The target is a bacterial N-acetyltransferase domain-containing protein.

Target sequence: MIEFRDARRADIDAMVDVQNAIHRAGLRSSQSDAAFVEERYFDPEHSIACTVADRDGVVVGFQSLKRAWPGNPYGVDEGWGIIGTHIDPEVGRSGIGRSLFARTLAAAEAAGLRHIDATIGADNAPALAYYAAMGFAPYRDGVEAIPHRLDL

Starting minibinder sequence: SSYDLRKADLNVNVPMTPEQRRVFDRFKAVVEQAIKEGKTLGDVLQQFTMKEMDALYAVLKEMGKKSEQSKELFRDAQKEIAKNN

The predicted pose of the binder on its target:
Amino acid sequence: MIEFRDARRADIDAMVDVQNAIHRAGLRSSQSDAAFVEERYFDPEHSIACTVADRDGVVVGFQSLKRAWPGNPYGVDEGWGIIGTHIDPEVGRSGIGRSLFARTLAAAEAAGLRHIDATIGADNAPALAYYAAMGFAPYRDGVEAIPHRLDL
Amino acid sequence: SSYDLRKADLNVNVPMTPEQRRVFDRFKAVVEQAIKEGKTLGDVLQQFTMKEMDALYAVLKEMGKKSEQSKELFRDAQKEIAKNN
Repeated sequence: MIEFRDARRADIDAMVDVQNAIHRAGLRSSQSDAAFVEERYFDPEHSIACTVADRDGVVVGFQSLKRAWPGNPYGVDEGWGIIGTHIDPEVGRSGIGRSLFARTLAAAEAAGLRHIDATIGADNAPALAYYAAMGFAPYRDGVEAIPHRLDL
Repeated sequence: SSYDLRKADLNVNVPMTPEQRRVFDRFKAVVEQAIKEGKTLGDVLQQFTMKEMDALYAVLKEMGKKSEQSKELFRDAQKEIAKNN
């Protein structure tokens, strides 16, 4: 049974484990740690939502949504959403990503967002396929990272 | 796939606020250490808070207007942030 719920600070170590599983699969360039997860995903100033997929008490994925601010390092226009998706590659194809996105999309709509940016590594075939399936499309040129967006 | 940190030209003349100077000087030191340890640009950027990243990104963006080498660094920094988000 998989529960989709808000991330809690007690989830931080499990979220680190998810990101490091992704790193071991070659889809992140850097290992994660608790300080990084806390600083990036438990930011009350910019976070709109962060949803975890909890499978029988084990977090197997999470998805973050931030509201873009002026000068943000993601290069996203002010007021847009910035989305990031992290799913343990060993979990396989299970619909977890679609279920995470249903909650993220509801949060985006409740926050009044008109656009969500997903900037995706050009070499990240799973993420490219996932975001296309969720309705994202390229909207600017990119070489190694291609900005995609969803219009709400 | 990984940006080669040894290619970064960090001795450029761009205008900076005092906070931007402080963060950029720390970035240079962290890059130097990362080269010694065989770490990546992503590893470097993860050592900075989102507020520090705001200051750093402003500098990297201005540097990118000055040369293709600096533009590559800026583009790869954007990619690493997105990829590790």

All structures and binding effects described here are computed predictions, not experimental measurements.

## Candidate 1

Replacing Met50 with Leu, in the binder's third helix, is computed to be favorable. Both residues hydrogen-bond to target Glu39 through the backbone and lie against target Arg40, Trp69 and Tyr74, while leucine trades packing with target Pro73 for Glu39. A less flexible hydrophobic side chain may fit this patch at lower cost. This becomes the running best.

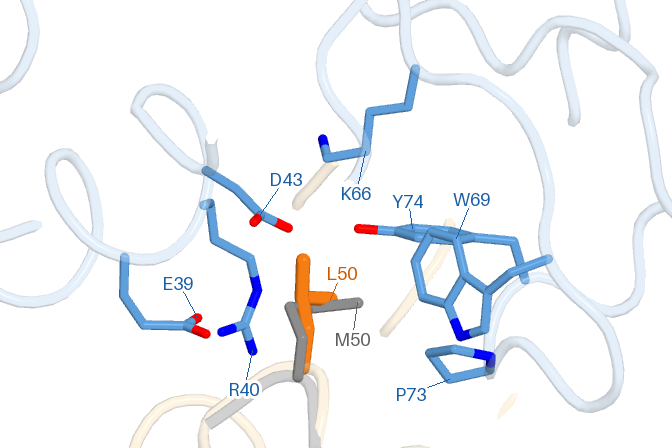
Met50 (gray) to Leu (orange), with target residues including Arg40, Trp69 and Tyr74 in blue. Here and below, any dashes link polar atoms that lie close in one sampled model; a bond that most other predictions lack is treated as absent in the text.

## Candidate 2

With Asp54 to Ile and Asp76 to Gln, the binder is predicted to bind more weakly. Ile54 still touches target Trp69 but cannot keep the hydrogen bond to it. Gln76, in the fourth helix, removes a negative charge near target Glu144 yet makes little contact. Binder Lys83 also loses its salt bridge to target Asp123. Neither replacement can be blamed alone.

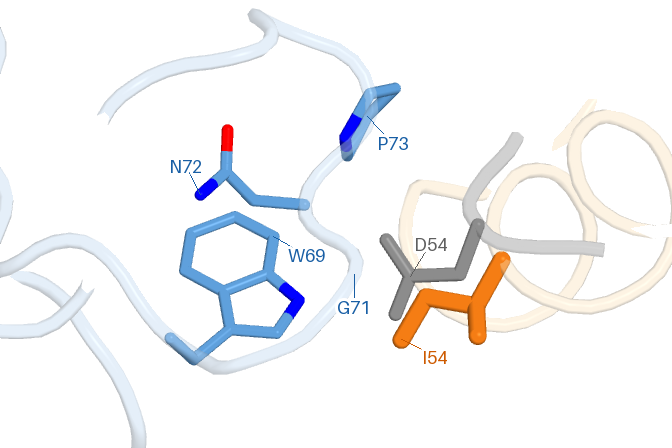
Asp54 to Ile, beside target Trp69, Gly71 and Pro73.

## Candidate 3

Ala82 to Leu, in the fourth helix, is expected to hurt. Leucine retains the contact with target Thr119 and reaches target Tyr74, but binder Gln46 and Asn85 lose hydrogen bonds to target Arg28 and Lys66, respectively. The extra bulk may shift how the binder sits.

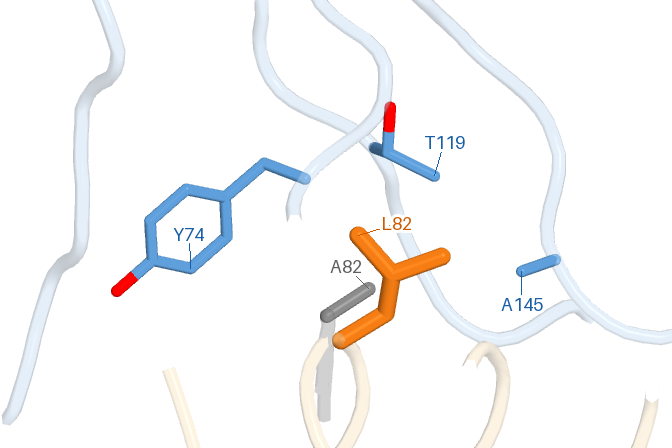
Ala82 to Leu, with target Tyr74, Thr119 and Ala145.

## Candidate 4

When Ser1 to Leu is paired with Asn84 to His, computed binding goes down. Position 1 has no lasting target contact in either form. Histidine, at the end of the fourth helix, exchanges a backbone hydrogen bond to target Arg28 for bonds to target Ser30 and Tyr41. Loss of the salt bridge from binder Lys83 to target Asp123 may help offset those gains.

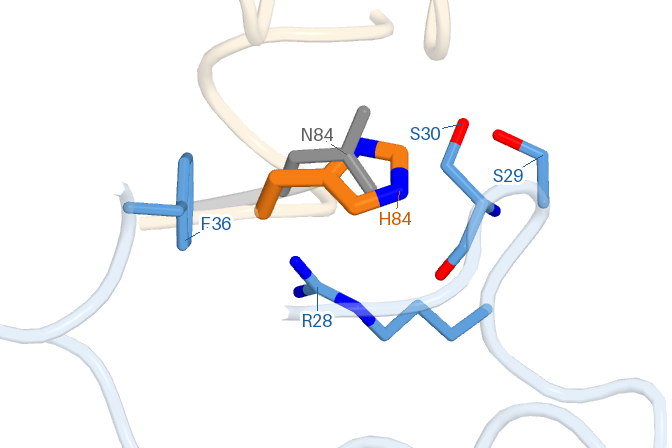
Asn84 to His, near target Arg28, Ser29 and Ser30.

## Candidate 5

Thr49 to Tyr, in the loop before the third helix, is computed to be unfavorable. The ring rests on target Glu39 as threonine does, finding no new partner. Meanwhile binder Asp43 and Gln46 lose contacts with target Ser30, which may account for the decline.

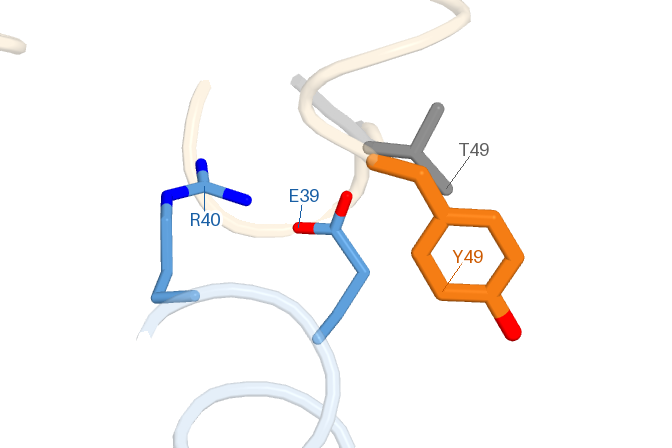
Thr49 to Tyr, beside target Glu39 and Arg40.

## Candidate 6

Asp54 to Lys leaves computed binding about the same. The longer side chain gives up target Trp69, instead hydrogen-bonding to the backbone of target Pro70 and lying against Gly71. One polar attachment to this loop appears to substitute for another, and the replacement is not kept.

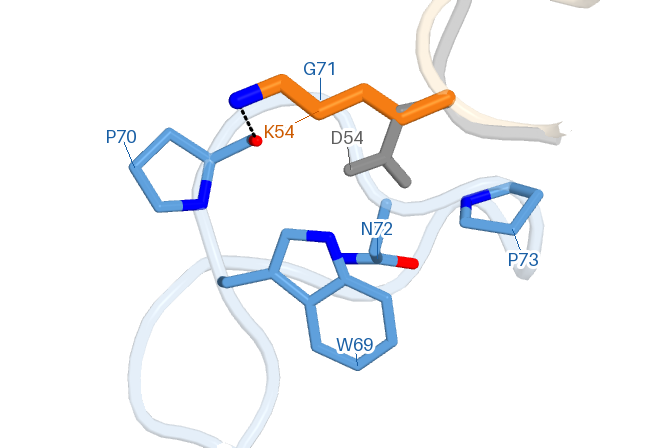
Asp54 to Lys, with target Trp69, Pro70 and Gly71.

## Candidate 7

Asp43 to Asn and Leu45 to Asp, both in the binder's second helix, are together expected to hurt greatly. Asp43 bonds to target Ser30 through both side chain and backbone, whereas asparagine only grazes it. Asp45 gains a backbone hydrogen bond to target Arg40, which leucine scarcely reaches. The lost serine bonds are one plausible cause; placing a charge at a formerly hydrophobic position is another.

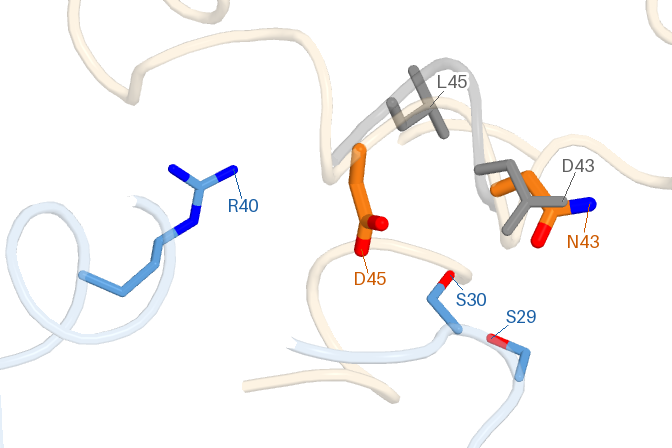
Asp43 to Asn and Leu45 to Asp, with target Ser29, Ser30 and Arg40.

## Candidate 8

Combining Asp54 to Pro with Tyr57 to Leu, in the third helix, has little effect on predicted binding. Proline loses the hydrogen bond and packing with target Trp69, while leucine takes over tyrosine's contact with target Pro73. The contacts do not clearly explain why the loss is tolerated. Neither replacement is kept.

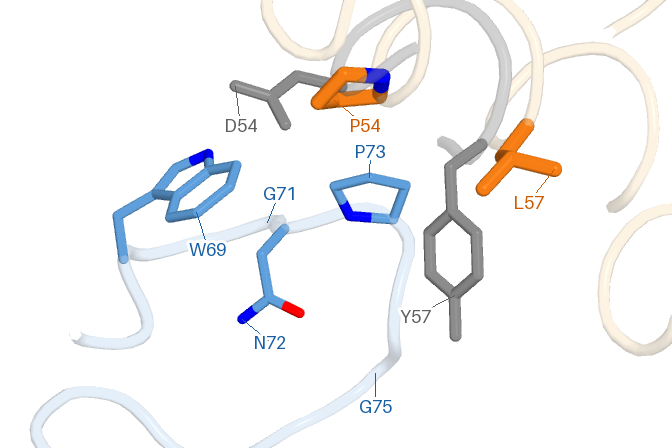
Asp54 to Pro and Tyr57 to Leu, near target Trp69, Gly71 and Pro73.

## Candidate 9

The candidate carrying Asp54 to Thr is predicted to bind more tightly. Threonine preserves the hydrogen bond to target Trp69 and moves its packing from that residue to target Gly71. A small, neutral side chain able to do both may suit this loop especially well. Thr54 joins Leu50 in the running best.

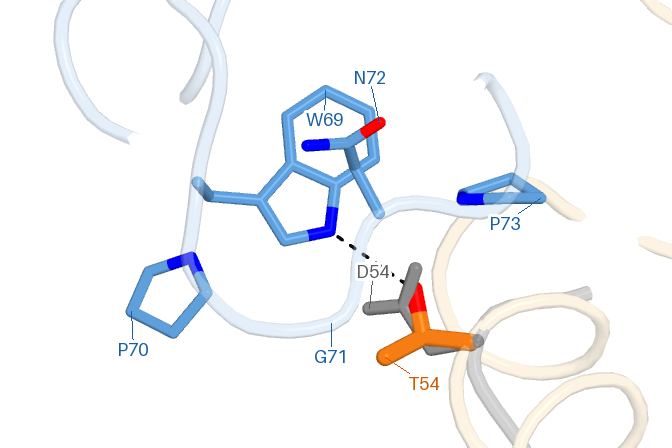
Asp54 to Thr, beside target Trp69 and Gly71.

## Candidate 10

Leu50 to Phe with Lys51 to Arg is computed to be roughly neutral. Phenylalanine maintains leucine's contacts and extends to target Asp43 and His46, while neither residue at position 51 engages the target consistently. The broader contact brings no evident gain, and the running best stands.

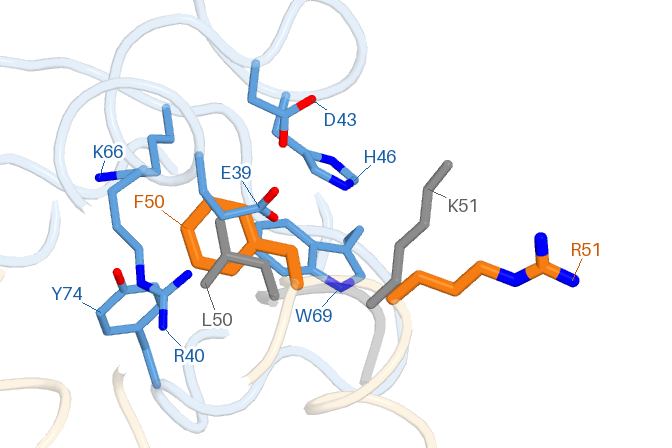
Leu50 to Phe and Lys51 to Arg, with target Asp43, His46, Trp69 and Tyr74.

## Candidate 11

With Asp76 to Tyr and Asn85 to Gln, computed binding goes up. Tyrosine replaces a like-charge approach to target Glu144 with packing and a hydrogen bond. At the binder's C terminus, glutamine keeps contact with target Tyr74 and the Ile83 backbone, gives up bonds to target Tyr41 and His86, and reaches target Ile82 and Thr119, bonding to the latter's backbone. Relief of repulsion and longer reach could both contribute, and both replacements are carried forward.

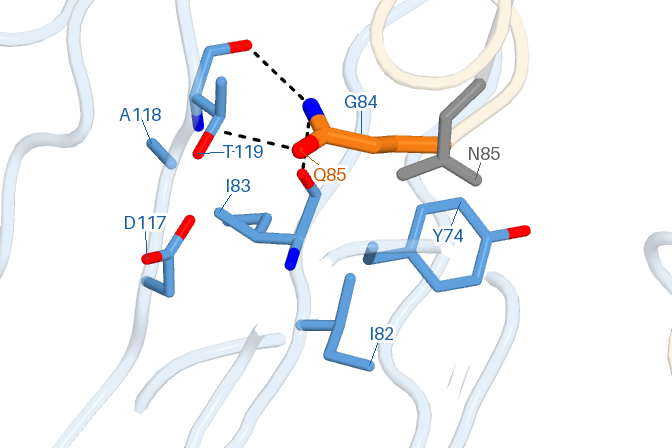
Asn85 to Gln, among target Tyr74, Ile82, Ile83 and Thr119.

## Candidate 12

Lys79 to His, in the fourth helix, is expected to hurt. Lysine forms salt bridges with target Asp123 and Glu144, whereas histidine only rests against target Glu144 and Ala145. Shorter and mostly uncharged, it seems a poor match for this acidic patch.

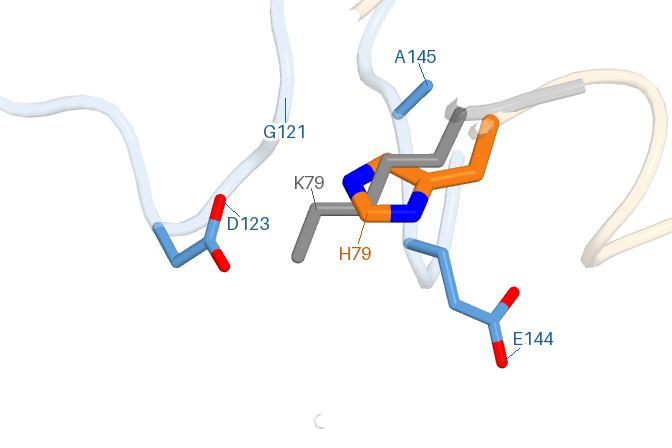
Lys79 to His, with target Asp123, Glu144 and Ala145.

## Candidate 13

Gln46 to Ser, in the second helix, makes little difference to predicted binding and is not kept. Serine stays against target Phe36 but loses the hydrogen bonds to target Arg28 and Gln31. Bonds from binder Gly42 and Asp43 to target Ser30 also disappear, perhaps offset by a new one from binder Thr40 to target Ser29.

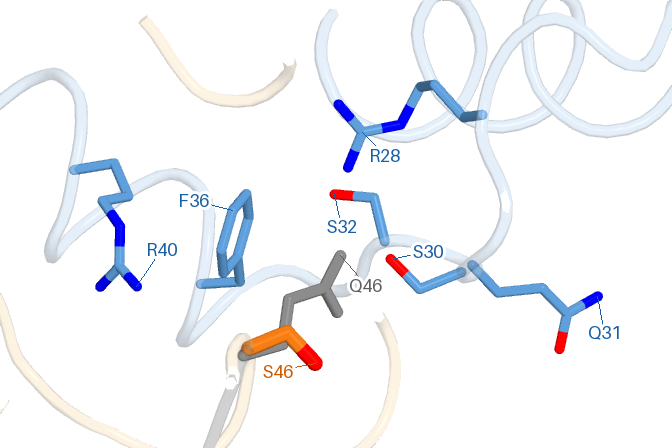
Gln46 to Ser, near target Arg28, Gln31 and Phe36.

## Candidate 14

After Gln85 to Leu, the binder is predicted to bind far more weakly. Leucine cannot reproduce the amide's hydrogen bonds to the target backbone at Ile83 and Thr119. It also loses packing with target Tyr74, Ile82 and Thr119, making only a backbone bond to target Tyr41. The polar tip probably holds the side chain in this site.

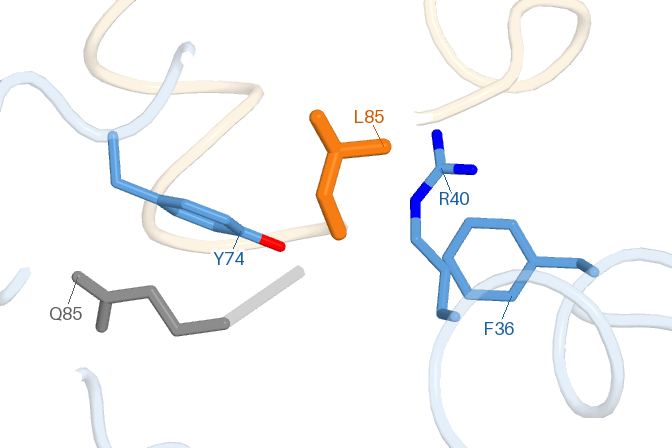
Gln85 to Leu, with the old binder overlaid on the new pose near target Phe36, Arg40 and Tyr74.

## Candidate 15

Leu50 to Gln is expected neither to help nor to hurt. Glutamine still lies against target Arg40 and Trp69, and exchanges packing with target Tyr74 for hydrogen bonds to it and to target Asp43. This patch appears to accept polar as well as hydrophobic partners. Leu50 stays.

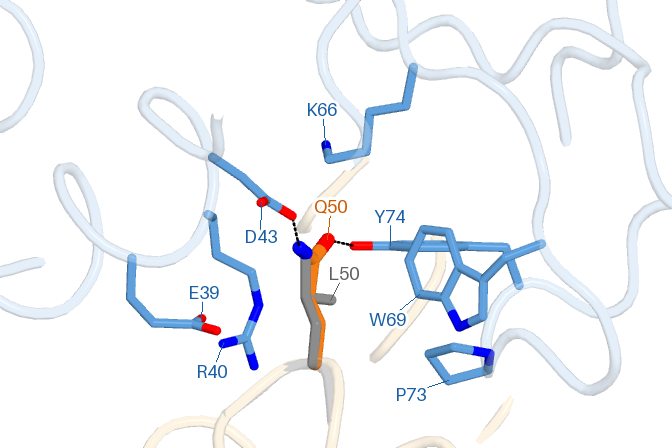
Leu50 to Gln, with target Arg40, Asp43, Trp69 and Tyr74.

## Candidate 16

Thr54 to Asp with Gln85 to Asn, restoring two starting residues, is computed to be strongly unfavorable. Aspartate bonds to target Trp69 but loses Gly71, and asparagine bonds to target Ile83 but falls short of Thr119. Binder Gly42 and Asp43 also lose their bonds to target Ser30. The result agrees with candidates 9 and 11, though it does not separate the two replacements.

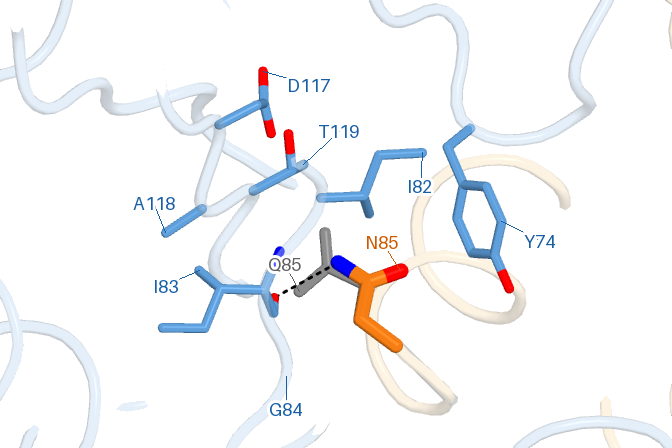
Gln85 to Asn, among target Tyr74, Ile82, Ile83 and Thr119.

## Candidate 17

Arg75 to Tyr, in the fourth helix, leaves computed binding essentially unchanged. Tyrosine keeps arginine's contact with target Val143 and adds one with target Glu144, suggesting that a positive charge is not essential here. The running best is unaltered.

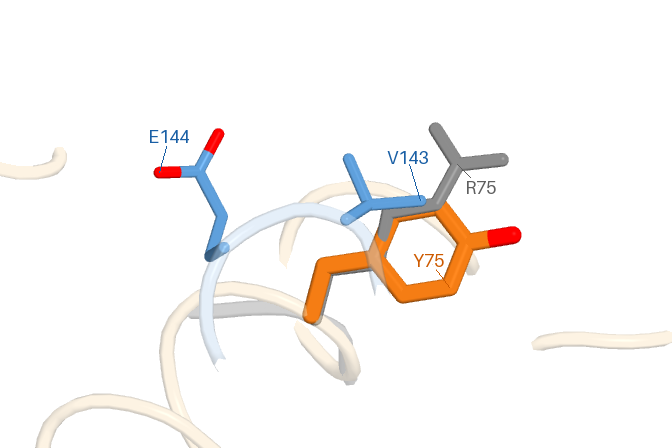
Arg75 to Tyr, beside target Val143 and Glu144.

## Overall best and target preferences

Candidate 11 is the overall best and is predicted to bind far more tightly than the starting design. It carries Met50 to Leu, Asp54 to Thr, Asp76 to Tyr and Asn85 to Gln.

Final sequence: SSYDLRKADLNVNVPMTPEQRRVFDRFKAVVEQAIKEGKTLGDVLQQFTLKEMTALYAVLKEMGKKSEQSKELFRYAQKEIAKNQ

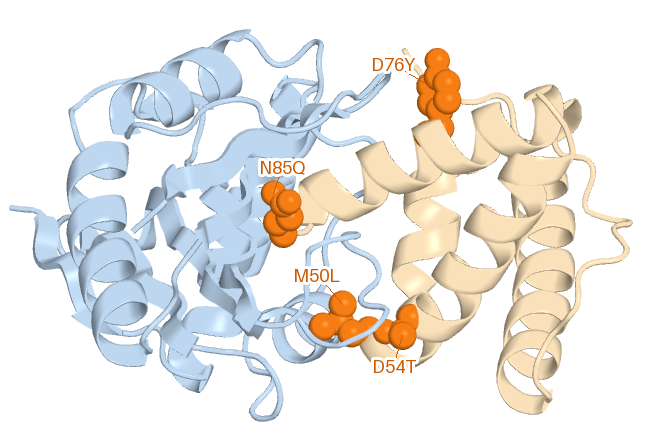
The final complex, with the target pale blue, the binder pale orange and side chains that differ from the start as orange spheres.

Toward the binder's C terminus, the predictions favor an amide at position 85 long enough to reach the target backbone at both Ile83 and Thr119. They also favor a positive charge at 79 facing target Asp123 and Glu144, and a small residue at 82. Tyrosine at 76 appears to suit target Glu144, although it is never tested alone.

In the third helix, they favor threonine at 54 against target Trp69 and Gly71. At 50, leucine is preferred to methionine, with glutamine and apparently phenylalanine doing about as well. Binder positions 46 and 75 tolerate the alternatives tried.

The predictions argue against leucine at 85, histidine at 79, added bulk at 49 or 82, and changing binder Asp43 and Leu45 together to Asn and Asp. Extra contact alone is not reliably rewarded, particularly when hydrogen bonds or salt bridges elsewhere are lost.